Refining a minibinder against a Pyrobaculum Roadblock/LC7 family protein

The target is a Roadblock/LC7 family protein from Pyrobaculum: MESKYREELSLFLSRTGGDVLGAVMARRDGLPVASAAPGMDPKAISALAALALGTLRKVGDELKIGGVRQVVAYYDSRVIVMWPARELYIIAVANADANIGLIFLELERLAKRLAEL

The starting design is a 92-residue minibinder: DDEDDAPEVVKIFLKLAKALSRQKKAVKNPGAQKLIDLAAESLKEIAEEFLRRHYGEEGVSDTVDRIIELLERILNNGPDAEEVEEILEELE

Computed backbone of the complex, before any changes:
């Protein structure tokens, strides 16, 4: 199962035109289940993403505005996109000038693919 | 890739708890402190779920309880580096 997830991540990377430098699939409790993220730390990415998304979920509850759909965080050198997909989180780390529209489309495609697995 | 090492994930949780504790002491705005409290609550829930799924069913619940208690102490009072290291070694 891990190898199937990694294959899907690799395909996602190729379909985003080199803009995405790495991607991780993580459980909501912060355990990485697959990665295609050379030079990165999937354990750290997964734990940090779980905390960030979990905190935003609580913010949504506090404000009574519903659940988290997606998160985009723009940093000086990178853009991080965090995409909840049922019981998993998909985290993409991309160049700051990445085509975010394409990344969103491909993340939606990937999330649908995971539902079919 | 094959580094689904639970001790490394727990180490990251403990580092995050230390960071939240320090940030709460540095921030005086009550609204910002509320956000830190929500983050701390989320971290506890994530860590508890992780530990229960990874360790709890297999009879190491005493260790899980110790880690959860350590996490709470760090979030409330700050870290004790020696205690953190001792618990991480037991996971190995």
């Amino acid at each position: 199962m891990e190898s199937k997830y990694r294959e899907e991540l690799s395909l996602f990377l190729s379909r985003t035109g080199g803009d995405v430098l790495g991607a991780v699939m993580a459980r909501r409790d912060g355990l990485p289940v697959a990665s295609a993220a050379p030079g990165m730390d999937p354990k750290a990415i997964s734990a940090l993403a779980a905390l960030a998304l979990g905190t935003l979920r609580k913010v949504g509850d506090e404000l009574k505005i519903g659940g988290v759909r997606q998160v985009v965080a723009y940093y000086d050198s990178r853009v991080i996109v965090m995409w909840p997909a049922r019981e998993l989180y998909i985290i993409a780390v991309a160049n700051a000038d990445a085509n975010i529209g394409l990344i969103f489309l491909e993340l939606e495609r990937l999330a649908k693919r995971l539902a079919e697995l | 890739d094959d580094e689904d090492d639970a001790p490394e994930v727990v180490k990251i949780f403990l580092k995050l708890a230390k960071a939240l504790s320090r940030q709460k002491k540095a921030v005086k705005n009550p609204g910002a402190q509320k956000l830190i409290d929500l983050a701390a609550e989320s971290l506890k829930e994530i860590a508890e779920e992780f530990l229960r799924r990874h360790y709890g069913e297999e009879g190491v619940s005493d260790t899980v309880d110790r880690i959860i208690e350590l996490l709470e102490r760090i979030l409330n009072n700050g870290p004790d580096a020696e205690e953190v290291e001792e618990i991480l070694e037991e996971l190995e």

All structures here are predicted, and every binding outcome is computed from them rather than measured.

Two binder helices meet the target. On helix 1, Glu8, Ile12 and Leu16 lie along the target helix running from Lys43 to Leu51. On helix 2, Leu38, Glu41, Ser42 and Glu45 surround target Lys58, while Ile46, Glu49 and Phe50 reach the target's Asp29 loop. Each variant is built on the best design so far, called the parent sequence. Residues belong to the binder unless marked as the target's.

1. With L16Y, E41P, E45R and I46L, the design is predicted to bind less readily. In the parent sequence, Leu16 rests on target Leu48 and Leu51, and Glu45 forms a salt bridge with target Lys58. The variant has no reliable placement. Reversing that charge or putting proline into helix 2 could each be responsible.

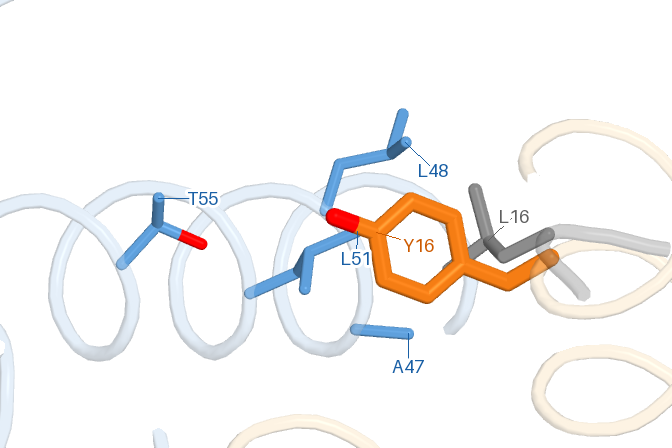
L16Y overlaid on the earlier pose near target Ala47, Leu48, Leu51 and Thr55, with the old side chain gray, the new orange and target residues blue. Only one of the repeated predictions is pictured each time, with dashes for its possible hydrogen bonds; some don't hold up in repeat predictions, and the text doesn't count them.

2. Variant I46Q, E49H is modelled as a weaker binder. Ile46 originally touches target Asp29 and Ala50, and Glu49 sits against the like-charged Asp29. Histidine should ease that repulsion, so losing the nonpolar isoleucine may be the cost, but the new pose is too uncertain to tell.

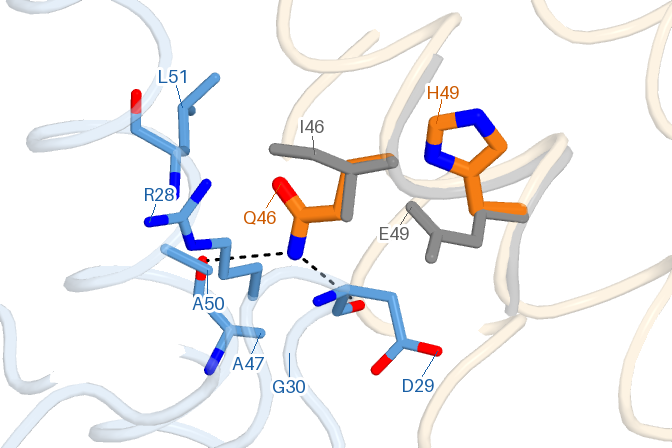
I46Q and E49H near target Asp29, Ala50 and Leu51.

3. The swap I12F is expected to underperform the parent sequence. Ile12 fits against target Lys43, Ala44 and Ala47, whereas the phenylalanine variant finds no convincing fit. Alanines let helices approach closely, probably leaving little room for a ring.

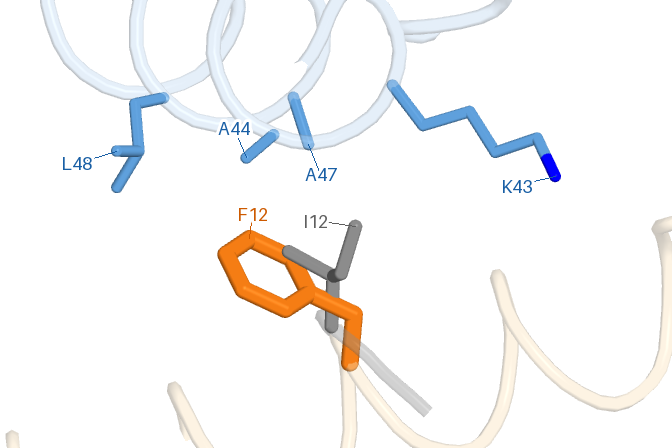
I12F beside target Lys43, Ala44, Ala47 and Leu48.

4. Carrying E3I, E8W, A39S and E49N, the design has weaker predicted binding. Glu8, Ala39 and Glu49 start out touching target Lys43, Thr55 and Asp29 respectively, while Glu3 has no steady partner. Without a dependable new pose, no single swap can be blamed.

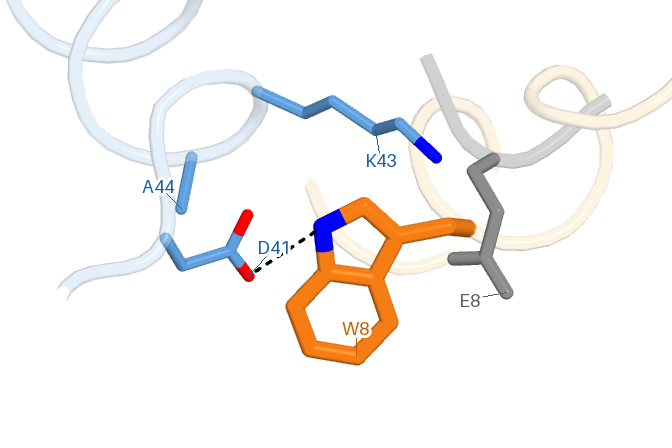
E8W near target Asp41, Lys43 and Ala44.

5. Variant S42T behaves as an improved binder in the prediction and becomes the parent sequence. Serine touches target Gly54 and Lys58, while threonine touches target Leu51 and Gly54. Its extra methyl group plausibly fills space beside the glycine. Ile46 also gains contact with target Leu51.

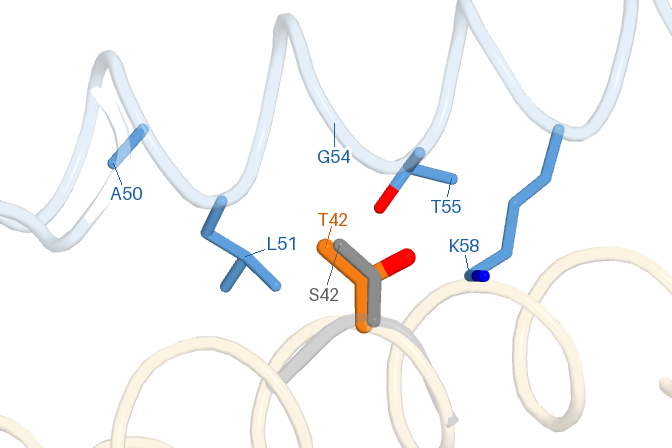
S42T among target Leu51, Gly54, Thr55 and Lys58.

6. The pair L43M and R53W is predicted to fall far below the parent sequence. Leu43 only grazes target Leu51, and Arg53 lies against target Arg27. The variant cannot be placed with confidence, so any relief from separating two positive charges seems outweighed, perhaps by poorly fitting shapes.

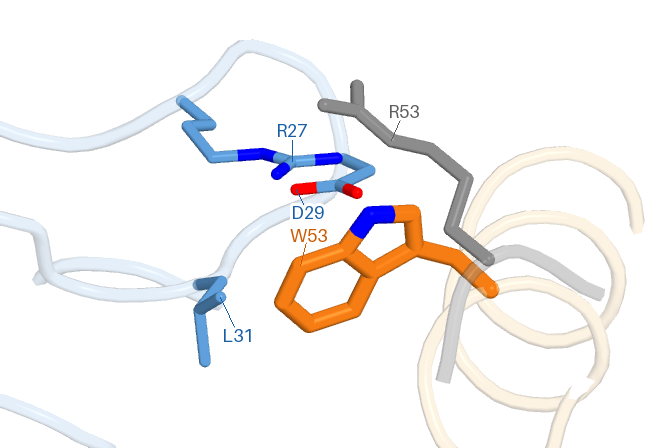
R53W near target Arg27, Asp29 and Leu31.

7. With E8P, K34Y, E41P and R53L, the design is expected to bind far less readily. The swaps remove two salt bridges, Glu8 to target Lys43 and Lys34 to target Glu62, and no trustworthy pose emerges. A proline in each contacting helix probably adds to the damage.

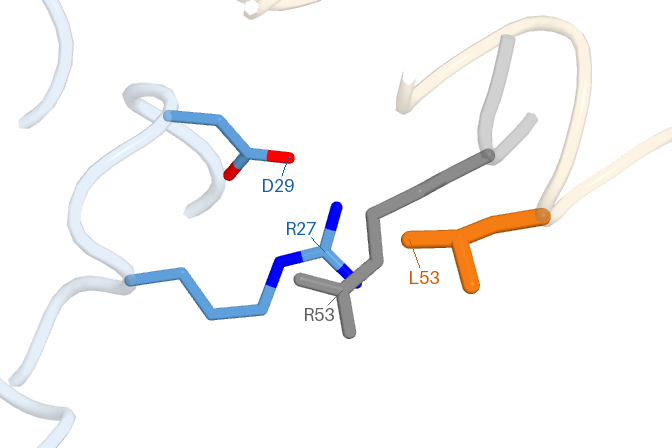
R53L overlaid on the earlier pose beside target Arg27 and Asp29.

8. Variant F50V, V84A is modelled as a stronger binder, and both swaps carry forward. Val50 keeps phenylalanine's contacts with target Asp29 and Leu31, while position 84, on helix 4, has no steady target contact. The smaller side chain at 50 may let the binder settle differently: Asp5 now reaches target Pro32, Leu43 meets target Leu51, and Val9 moves from target Lys43 to Leu31.

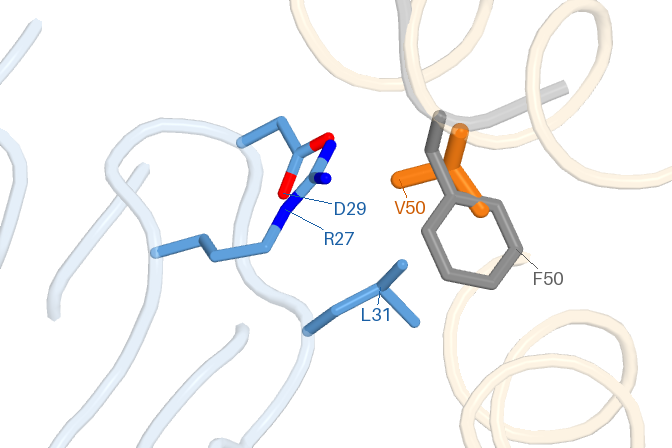
F50V beside target Arg27, Asp29 and Leu31.

9. Together, E8N and L43M trail the parent sequence by a wide predicted margin. The two positions still touch target Lys43 and Leu51 respectively. Some contacts appear elsewhere, but Val9 loses target Leu31 and Ile46 loses target Leu51. Removing an acid beside a lysine could hurt, as could methionine, now present in two large losses.

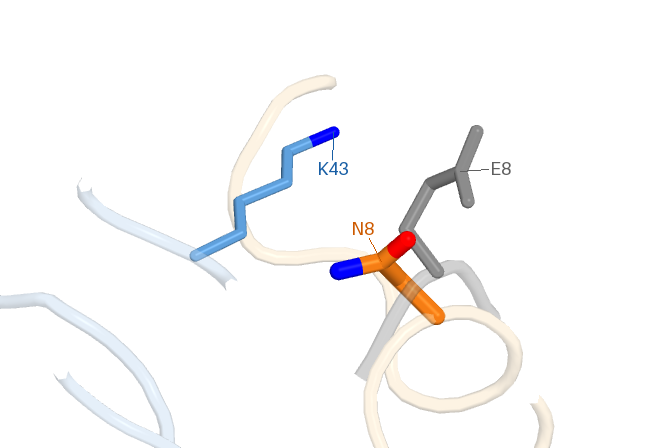
E8N beside target Lys43.

10. Given F13H and I46V, the design is predicted to bind much less readily. Phe13 rests on target Ala47, which histidine only brushes. Ile46 spans target Asp29, Ala50 and Leu51, but valine reaches only Asp29. Both swaps thin the nonpolar packing, a likely cause of the drop.

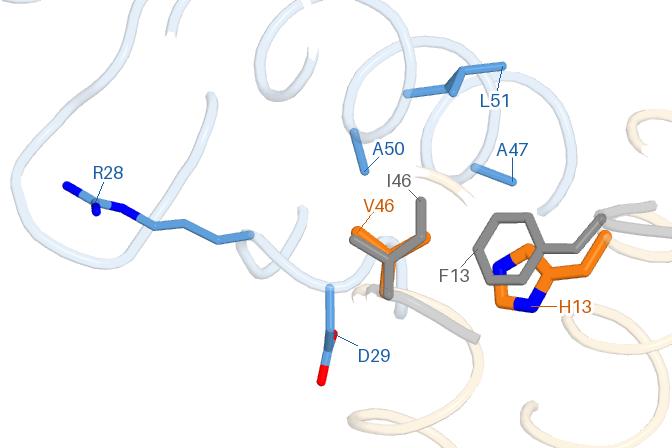
I46V and F13H near target Asp29, Ala47, Ala50 and Leu51.

11. Variant Q23A, K34F, E49H, P79E is computed to be an improved binder, and all four swaps enter the parent sequence. His49 replaces a like-charge encounter with a hydrogen bond to target Asp29, an appealing explanation, though not an isolated one. Phe34 lies against target Glu62 in place of the salt bridge, and Thr42 gains a hydrogen bond to target Thr55. Positions 23 and 79 make no lasting contact.

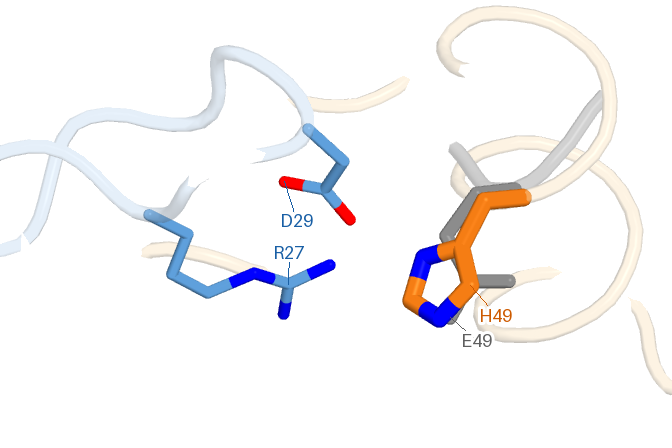
E49H beside target Arg27 and Asp29.

12. The set V27S, H49S, V50I and R53Y matches the parent sequence in predicted binding and is not kept. Ser49 preserves the hydrogen bond to target Asp29, Ile50 still touches that residue, and Tyr53 still meets target Arg27. Ser27 has no steady partner. This suggests that more than one hydrogen-bond donor can serve at position 49.

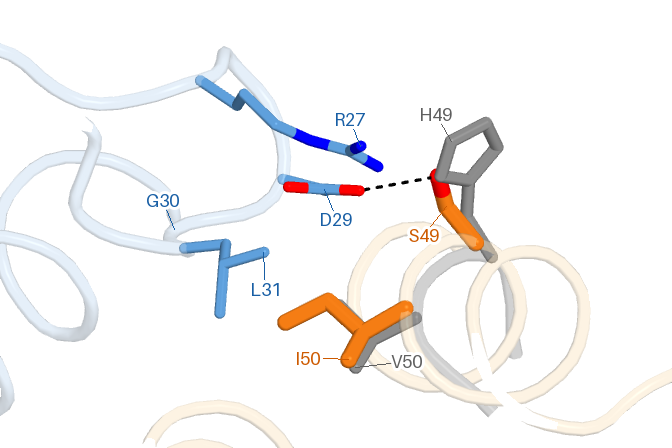
H49S and V50I near target Arg27, Asp29, Gly30 and Leu31.

13. With A6I, the design is expected to bind less readily. Ala6, on helix 1, hardly reaches target Leu31. Isoleucine makes full contact, but Val9 loses its hold on the same leucine, so the new contact may simply displace a more useful one.

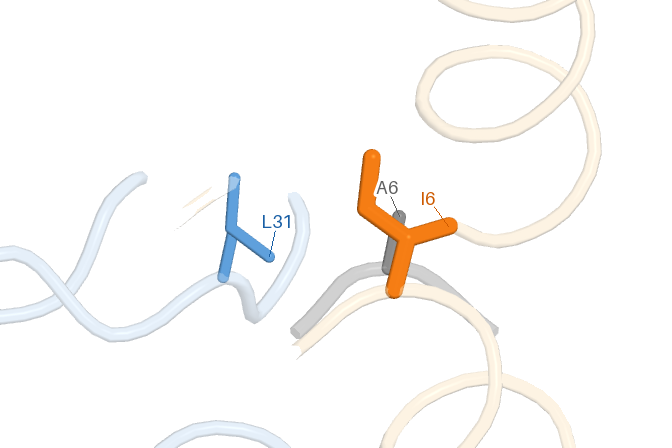
A6I beside target Leu31.

14. Variant A6T, E8D is modelled as equivalent to the parent sequence, which stays unchanged. Thr6 skims target Leu31 as alanine does, and Asp8 retains the salt bridge to target Lys43. Charge appears to matter more than length at position 8.

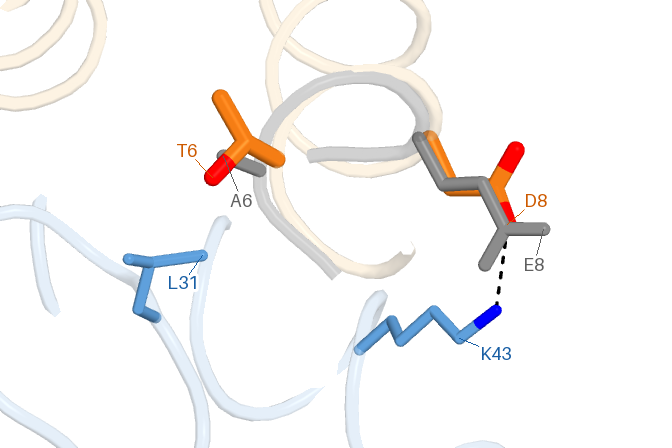
E8D and A6T with target Lys43 and Leu31.

15. The swaps I46Q and A81L are predicted to underperform the parent sequence. Gln46 hydrogen-bonds to the backbone of target Arg28 and Ala50 but gives up isoleucine's contact with target Leu51, and Thr42 loses its bond to target Thr55. Since position 81 makes no steady contact, the likelier reading is that polar bonds do not repay lost packing at 46.

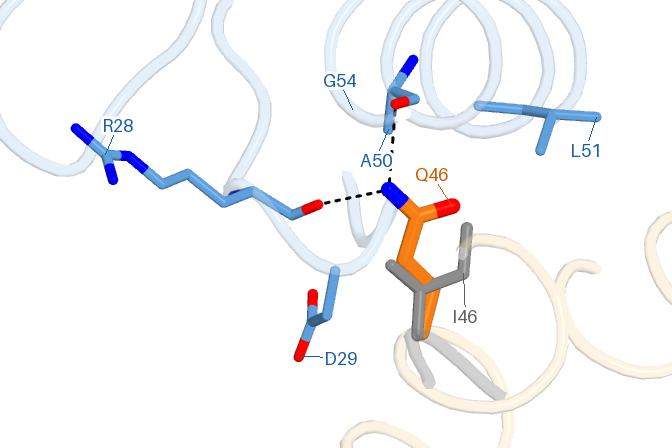
I46Q among target Arg28, Asp29, Ala50 and Leu51.

16. Carrying K11R and E82D, the design has weaker computed binding. Neither position, on helices 1 and 4 respectively, holds a target contact before or after, so the contacts leave this result unexplained.

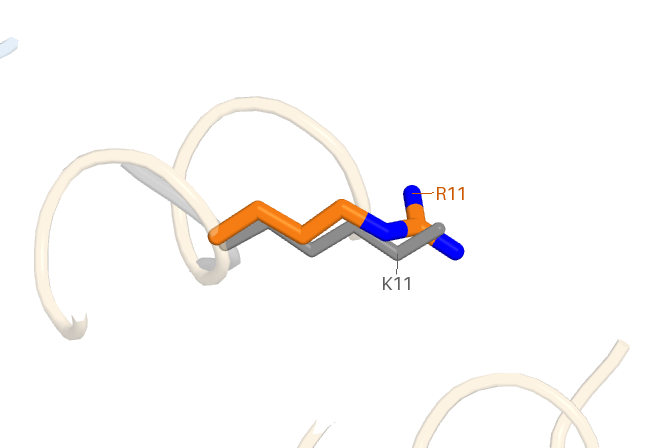
K11R, with no target residue close enough to draw.

17. Variant E8R, L38D is modelled as a severely compromised binder. Glu8 pairs with target Lys43 in the parent sequence, and Leu38 leans on target Lys58 and Val59. The variant has no reliable pose, plausibly because arginine repels target Lys43 and aspartate puts a charge against nonpolar surface.

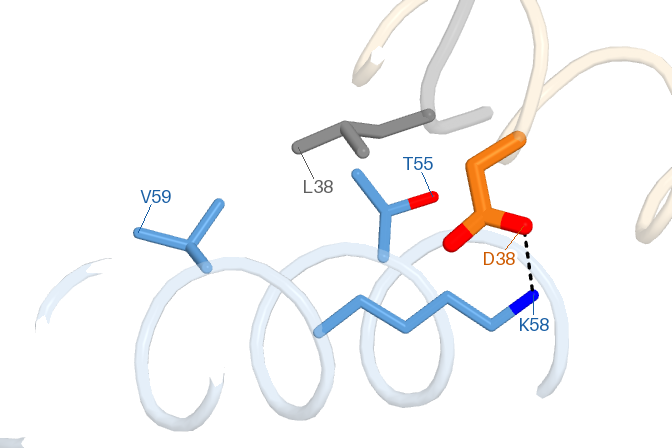
L38D near target Thr55, Lys58 and Val59.

The best design is variant 11, which carries Q23A, K34F, S42T, E49H, F50V, P79E and V84A and is predicted to bind far better than the start, with a confidently modelled interface: DDEDDAPEVVKIFLKLAKALSRAKKAVKNPGAQFLIDLAAETLKEIAEHVLRRHYGEEGVSDTVDRIIELLERILNNGEDAEEAEEILEELE

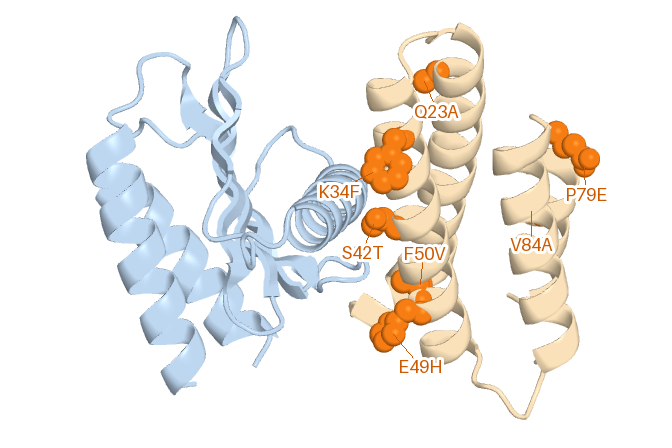
The final complex, with the target pale blue, the binder pale orange and side chains that differ from the start as orange spheres.

The predictions favor a closely fitted, mostly nonpolar face along the target helix from Ala44 to Val59, supplied by Ile12, Phe13, Leu16, Leu38, Leu43 and Ile46. Within it, threonine suits position 42, the only gain traced to a single swap. Around it, they favor acids at 8 and 45 facing target Lys43 and Lys58 and, beside target Asp29, an uncharged hydrogen-bond donor at 49 and a branched aliphatic residue at 50. They disfavor phenylalanine at 12 and isoleucine at 6. Less certainly, because these swaps come in groups, they disfavor proline in the contacting helices, loss of either acid, aspartate at 38, methionine at 43, and a shorter or polar side chain at 46.